# Reading a Binder Against a GatB/YqeY Domain-Containing Protein

The target is the GatB/YqeY domain-containing protein from Breoghania sp.

Target sequence: MRTRLNAALAEAVENQDKRRAATLRLMLAAINDRADSIRTQGRDGLSTEEILEILHKMVQQREISAAEYENSGQIDLAQQERDEASIILEFLPKQLDEADTEAACQAVVDELGCKGLRDMGRTMAVLRERYEGQMDFTRASCVVKSLLH

Starting binder sequence: SPRPAAARRIVEGLLEAIEEYLRRVARRDDAGGFVELAMEESRDLQAALRSSEGPSPELVRRVRRLAEIVLQRQ

The two are predicted to dock like this:
Amino acid sequence: MRTRLNAALAEAVENQDKRRAATLRLMLAAINDRADSIRTQGRDGLSTEEILEILHKMVQQREISAAEYENSGQIDLAQQERDEASIILEFLPKQLDEADTEAACQAVVDELGCKGLRDMGRTMAVLRERYEGQMDFTRASCVVKSLLH
Amino acid sequence: SPRPAAARRIVEGLLEAIEEYLRRVARRDDAGGFVELAMEESRDLQAALRSSEGPSPELVRRVRRLAEIVLQRQ
């Protein structure tokens, strides 16, 4: 991931794409800051999950800000937030919509033969393993709970 | 709304505080890519600020985004 982001930053700078370059700098800064913190705790770098979590948080923050700007009539600022979120999303796995999330949850429940809420932990572990960075697991847990109830 | 010169000083003060914090982090820890990347963005924002009479809403938004990354460590 970090090698891919550094290459994209170098390309954005060469192309004089200032918005893209600035967005990529902030992405790399956030990742490097977390990596430095983890290294002082004795770990050897970030997992893919941790990188994806950072990037998802950055997207969410921009989507929230875009909605706020839109509600206050600041359409140009809302669009800037959305443009930045779109750049970050290029580096995230394909996101499942609500229908795809429900189908994925049903498929795992069926595959594992899960029958009740005692199977919740096992079901969620498989979903996290298969759909890391593609699914809202808070939403997925609600879907799985309803499927197993 | 604040006068352009007063708003400019406020934003300049924030960027100077961010840069001073980053210099302290660099001296105490491995410089890493974080400090270099954050300093580069701060310099770009300072340059954009100097080329205008006052901070545009777009510039203020960019400063806020930088501050969120740098100051959330506190």

Everything below, structures and effects alike, was predicted by computer and judged at the binding interface; nothing was measured.

## Helix 3 and the loop before helix 2

Trial 1 made two edits in the binder's helix 3, L66A and E68Y. With both in place, the binder was predicted to bind the target much less readily than the incumbent, meaning the best design so far, here the starting one. Leu66 had only grazed the target's Leu26, and Glu68 had only grazed its Gln61. The edited binder could not be placed on the target with any certainty, so its new contacts are unknown. Such light contacts do not explain so large a drop. The incumbent stayed.

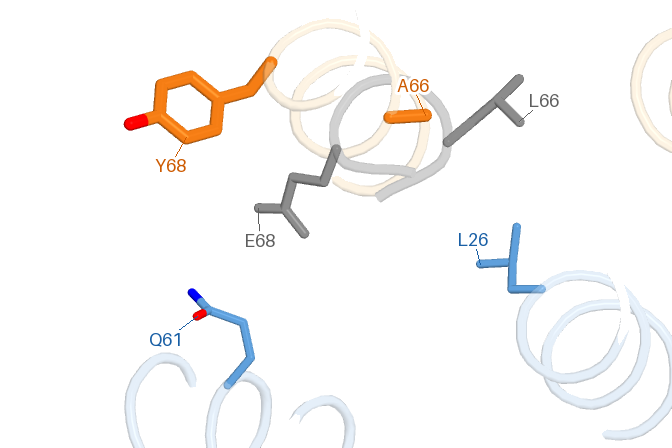
E68Y and L66A laid onto the incumbent's pose, with old side chains in gray, new ones in orange and the target's Leu26 and Gln61 in blue. Each close-up shows one of several predicted models, with close polar atoms joined by dashes; a bond that most other predictions lack is treated as absent in the text.

Trial 2 paired D30W, in the loop before helix 2, with R61M in helix 3. Once both were in the sequence, affinity was predicted to be far lower, and the incumbent was kept. Asp30 had no steady contact with the target. Arg61 had many: salt bridges with the target's Glu81 and Glu84, a hydrogen bond to Gln80 and packing against Tyr69, all despite sitting near the like-charged Arg19. The new pose was too uncertain to read. Methionine carries no charge to offer the two glutamates, which probably hurt, though D30W may have contributed.

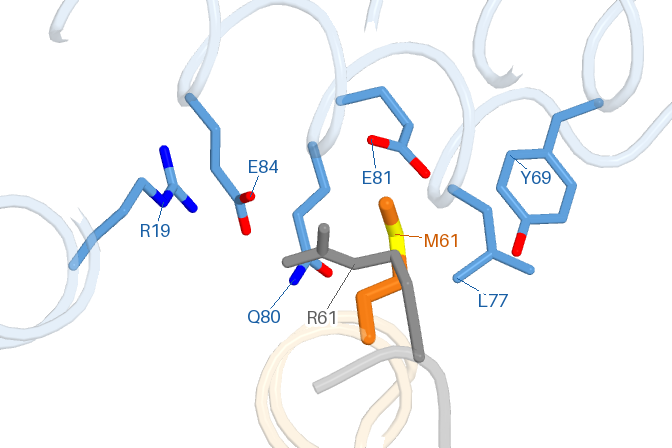
R61M, with the target's Arg19, Tyr69, Leu77, Gln80, Glu81 and Glu84.

## Helix 2 and the end of helix 3

Trial 3 combined F34I, at the start of helix 2, with R73M, near the end of helix 3. For this binder, the pair was predicted to hinder binding severely, so neither edit was carried forward. Phe34 had rested on the target's Ala29 and Asp33, while Arg73 had packed against Asp33 and formed a salt bridge with it. No dependable placement emerged for the edited binder. Losing the positive charge opposite Asp33 is a plausible cause, but the trial cannot separate the two edits.

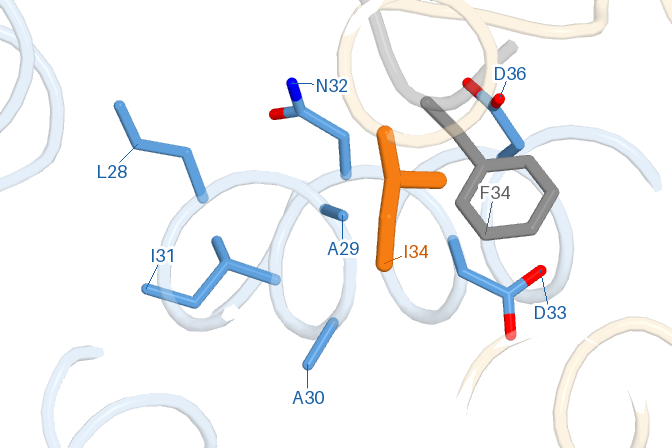
F34I laid onto the incumbent's pose, with the target's Leu28, Ala29, Ala30, Ile31, Asn32, Asp33 and Asp36.

Trial 4 joined E16Q in helix 1 to L37T in helix 2. With these edits, the binder was predicted to bind the target much less readily, and the incumbent stood. Glu16 had no steady contact with the target. Leu37 lay against the target's Arg25, Leu28 and Ala29. Again the prediction did not settle on a pose. Threonine is smaller and more polar than leucine, so it probably covered this largely nonpolar patch less well, although E16Q cannot be ruled out.

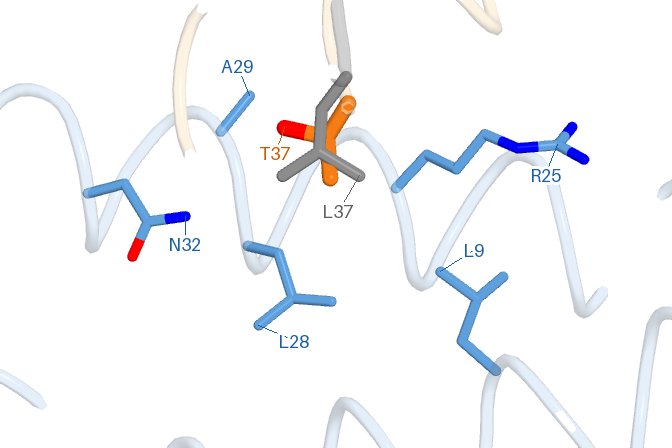
L37T, with the target's Leu9, Arg25, Leu28, Ala29 and Asn32.

## Helix 1 and the loop

Trial 5 brought together E12A in helix 1 and D30P in the loop. Once they were in the sequence, affinity was predicted to be higher, and both edits passed into a new incumbent. Neither position touched the target steadily before or after. The changes appeared nearby: the backbones of Gly33 and Phe34 now made hydrogen bonds to the target's Asp36, and Asp29 came close to that same residue, a pairing of like charges. Proline restricts a backbone, so it may have held the loop in a more favorable shape, but the contacts do not prove this, and E12A was not tested apart.

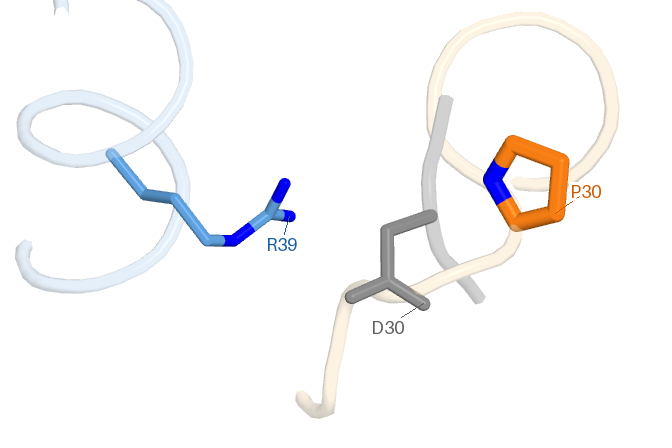
D30P, with the target's Arg39.

Trial 6 introduced G13A and A17R, both in helix 1. For this binder, the two together were predicted to be binding-neutral, and the incumbent remained. None of the four side chains, old or new, had a steady contact with the target. The one recorded loss was elsewhere, where Arg61 no longer packed against the target's Gln80. The simplest inference is that these positions lie too far from the target to matter much, even when one gains a positive charge.

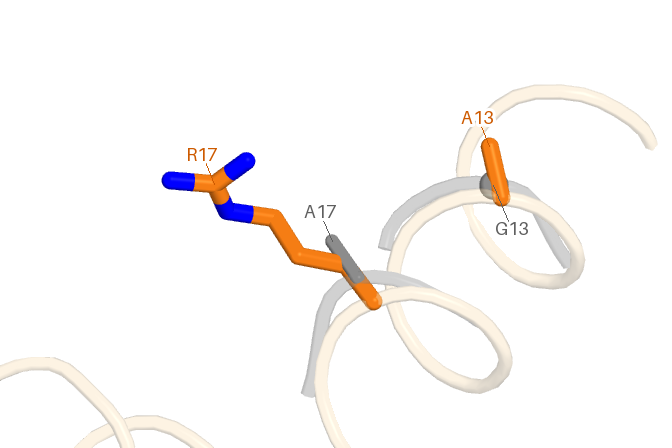
G13A and A17R, with no target residue close enough to be drawn.

## The nonpolar strip around Ala29

Trial 7 tested A48E in helix 2 with I69F in helix 3. With both edits, the binder was predicted to bind the target about as before, so the incumbent was retained. Ala48 had touched nothing steadily, and Glu48 came only into slight contact with the target's Lys18. At position 69, isoleucine and phenylalanine both lay against the target's Leu26, Ala29 and Ala30. Meanwhile, Asp29 lost a salt bridge with Arg39, and Phe34 lost its packing on Asn32 and its backbone hydrogen bond to Asp36. Since Phe69 covered the same residues as Ile69, there was perhaps little to gain.

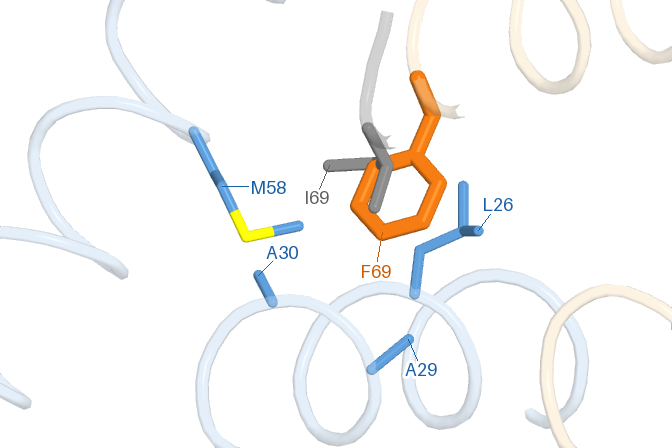
I69F, with the target's Leu26, Ala29, Ala30 and Met58.

Trial 8 made two edits in helix 2, F34L and E41A. Once both were present, affinity was predicted to be lower, and they were dropped. Leu34 still packed on the target's Ala29 and Asp33, but not on Asn32, and the backbone hydrogen bond to Asp36 was gone. Ala41 lost the salt bridge that Glu41 had made with Arg25. The whole pose shifted: Leu37 gained contact with Leu26, while Asp29 lost its salt bridge with Arg39 and Gly33 its backbone hydrogen bond to Asp36. This combined loss of polar contacts may account for the drop, without singling out either edit.

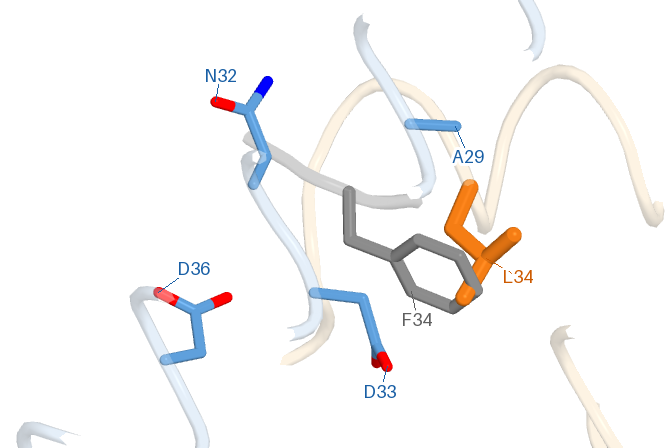
F34L, with the target's Ala29, Asn32, Asp33 and Asp36.

Trial 9 placed A38L and A47E in helix 2. For this binder, the pair was predicted to help binding, and both edits entered the new incumbent. Ala38 had made no steady contact, whereas Leu38 packed against the target's Ala29. Position 47 stayed clear of the target with either residue. Phe34 lost its packing on Asn32. The larger nonpolar side chain at 38 is the likelier source of the gain, though A47E was never isolated.

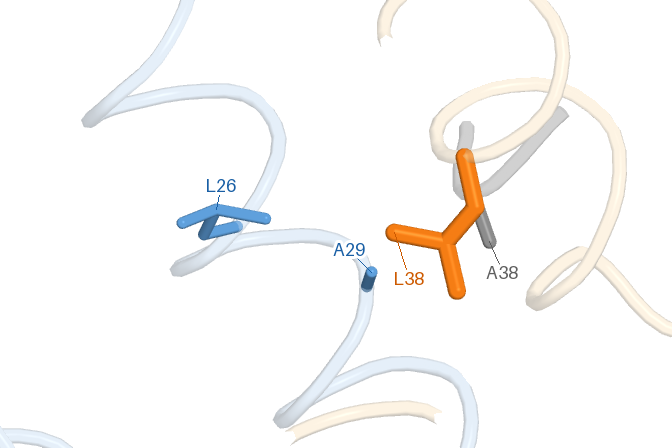
A38L, with the target's Leu26 and Ala29.

## Charged positions facing Arg25 and Gln80

Trial 10 combined D44F in helix 2 with E58Q in helix 3. With these edits, the binder was predicted to bind the target much less readily, and the incumbent was unchanged. Asp44 had formed a salt bridge with the target's Arg25, and Glu58 had packed on Gln80. The edited binder's pose could not be trusted, so its contacts are unknown. Phenylalanine cannot supply the negative charge that Asp44 offered Arg25, a probable part of the cost, but E58Q also removed a charge.

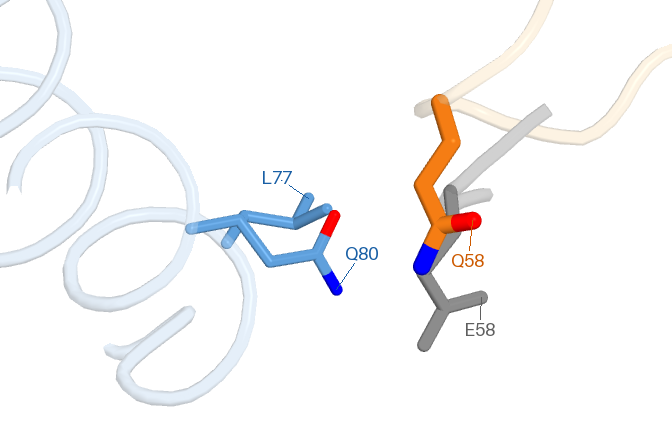
E58Q, with the target's Leu77 and Gln80.

Trial 11 put E41R in helix 2 and R64E in helix 3, reversing the charge at each position. Once both were in the sequence, affinity was predicted to be far lower, and neither was kept. Glu41 had packed on the target's Ala22 and formed a salt bridge with Arg25; Arg64 had made a hydrogen bond to Tyr69. No reliable pose was found afterward. An arginine at 41 would likely repel Arg25 rather than attract it, though the effect of R64E is mixed in.

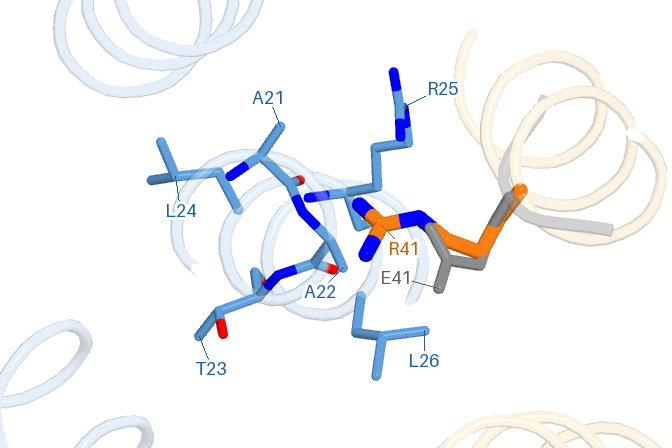
E41R laid onto the incumbent's pose, with the target's Ala21, Ala22, Thr23, Leu24, Arg25 and Leu26.

## Positions 34, 37 and 69

Trial 12 changed two contact residues in helix 2 through F34N and L37Y. For this binder, the pair was predicted to be binding-neutral, so the incumbent stayed. Asn34 kept Phe34's contacts with the target's Ala29 and Asp33, touched Asn32 and added a hydrogen bond to Asp33. Tyr37 kept the contacts with Arg25, Leu28 and Ala29, then added packing on Leu9 and a hydrogen bond to Asn6. Elsewhere, Arg65 gained packing on Leu26 but lost its hydrogen bond to Ser65, and Asp29 lost its salt bridge with Arg39. Gains and losses may simply have balanced.

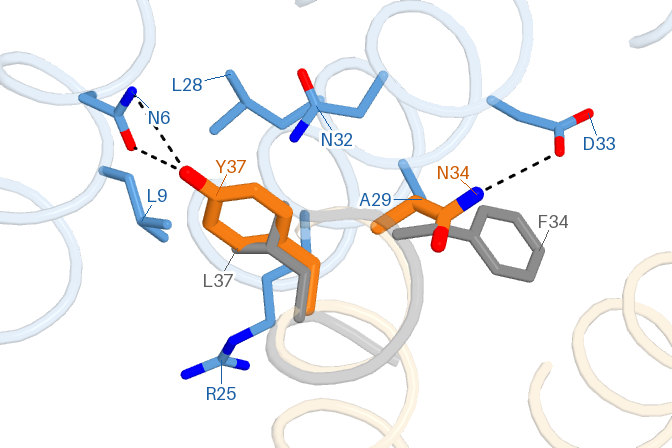
L37Y and F34N, with the target's Asn6, Leu9, Arg25, Leu28, Ala29, Asn32 and Asp33.

Trial 13 made I69F in helix 3 alone. With it, the binder was predicted to bind the target more readily, and Phe69 was carried forward. In this incumbent, Ile69 had only brushed the target's Leu26; Phe69 packed on Leu26, Ala29 and Ala30. Arg61 also gained contact with Leu77, and Arg65 with Leu26, while Asp29 lost its salt bridge with Arg39. The larger aromatic ring probably covered more of the nonpolar strip. In trial 7, Ile69 had already reached all three residues, which may be why the same edit added little there.

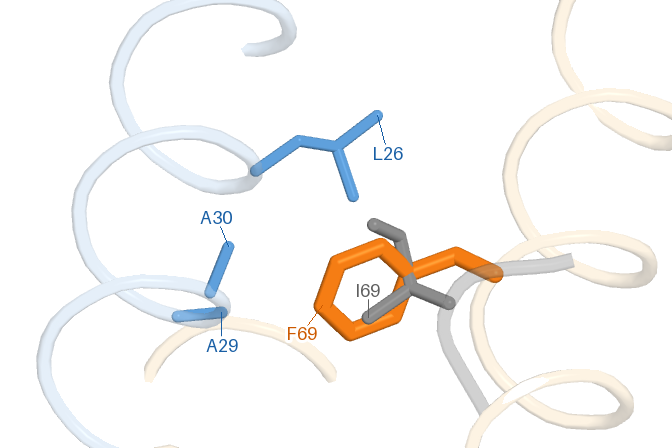
I69F, with the target's Leu26, Ala29 and Ala30.

Trial 14 returned to helix 2 with F34H and L37S. Once both were in place, affinity was predicted to be far lower, and the incumbent survived. His34 still packed on the target's Ala29 and Asp33, reached Asn32 and made a hydrogen bond to Asp36. Ser37 kept only Arg25, giving up Leu28 and Ala29. Glu58 gained a salt bridge with Arg19, but Gly33 lost a backbone hydrogen bond to Asn32, and Arg61 its packing on Leu77. Serine's small, polar side chain probably left the nonpolar patch exposed, though F34H shares the doubt.

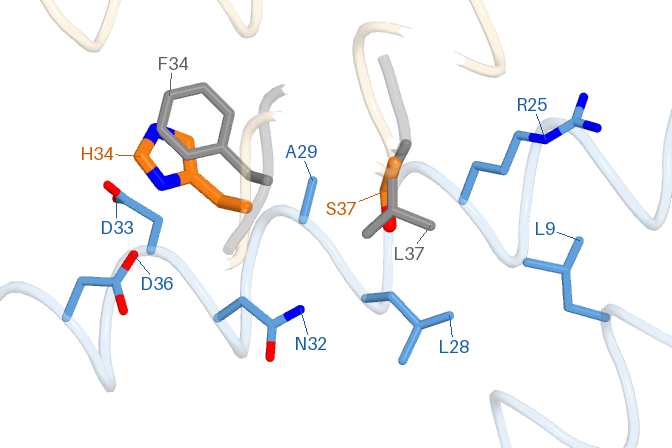
F34H and L37S, with the target's Leu9, Arg25, Leu28, Ala29, Asn32, Asp33 and Asp36.

## Positions 41, 58 and 34

Trial 15 made E41S in helix 2 alone. For this binder, the edit was predicted to be binding-neutral, and the incumbent was kept. Glu41 had packed on the target's Ala22 and paired with Arg25; Ser41 had only faint contact with either. Glu58 also moved out of range of the like-charged Asp76. Asp44 also lies near Arg25, so it may have covered for the missing charge.

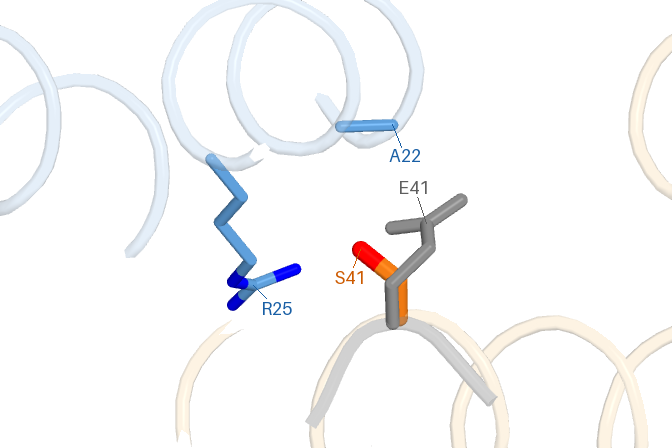
E41S, with the target's Ala22 and Arg25.

Trial 16 paired F34I in helix 2 with E58D in helix 3. With both, the binder was predicted to bind the target more readily, and they joined the sequence. Ile34 kept the contacts with the target's Ala29 and Asp33 and added Asn32. Glu58 had packed on Gln80 near the like-charged Asp76; Asp58 kept the packing and formed a salt bridge with Arg19. Arg61 lost its hydrogen bond to Gln80. The new pairing of opposite charges may have helped, but the edits were not separated.

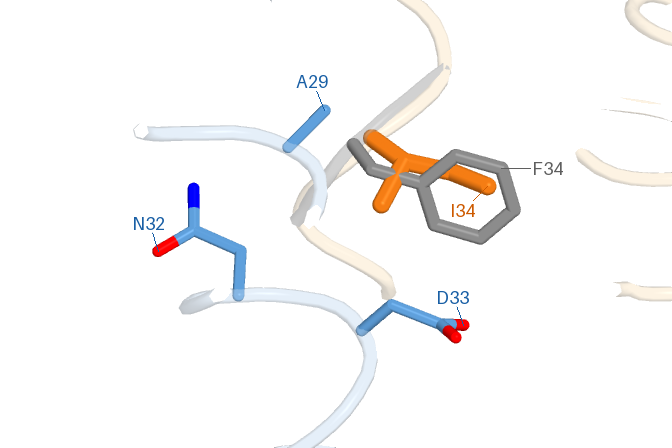
F34I, with the target's Ala29, Asn32 and Asp33.

This last incumbent was the overall best, with predicted binding far stronger than that of the starting design. It carries E12A, D30P, F34I, A38L, A47E, E58D and I69F.

Final binder sequence: SPRPAAARRIVAGLLEAIEEYLRRVARRDPAGGIVELLMEESRDLQEALRSSEGPSPDLVRRVRRLAEFVLQRQ

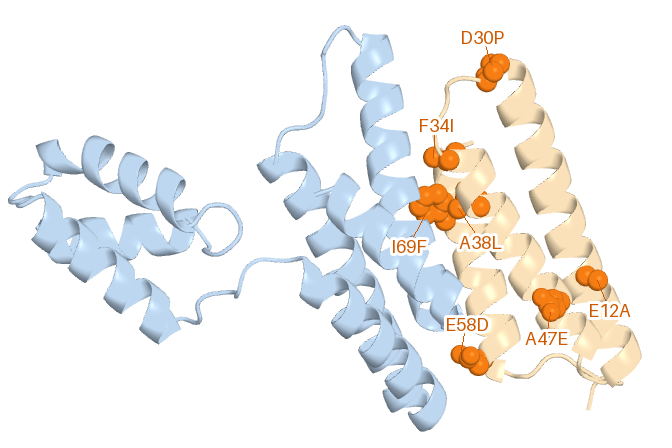
The whole final complex, target in pale blue and binder in pale orange, with side chains that differ from the start as orange spheres.

## What this target wants from a binder

The predictions favor a nonpolar core flanked by matched charges. Positions 34, 37, 38 and 69 of the binder cover the target's strip from Leu26 to Ala30 and its surroundings. Phenylalanine at 69 has the clearest support, having been tested alone. Leucine suits 37; tyrosine was tolerated there alongside F34N, while threonine and serine appeared only in pairs that fared much worse. Leucine at 38 and isoleucine at 34 came with gains, but each had a partner, and isoleucine at 34 also appeared in a failed pair with R73M.

Around the core, the predictions favor acidic side chains at 44 and 58, facing the target's Lys18, Arg19 and Arg25, and basic ones at 61, 65 and 73, facing Glu81, Glu84 and Asp33. Position 65 was never edited, so its role rests on contacts alone. Position 41 is more forgiving: serine was neutral there, but arginine, facing Arg25, is best avoided. Removing the charge at 44, 61 or 73 always coincided with a steep predicted loss, though never in isolation.

Proline at 30 is favored over tryptophan, with the same caution about partners. Helix 1 made no steady contact with the target, so edits there are better judged by their effect on the binder's own fold.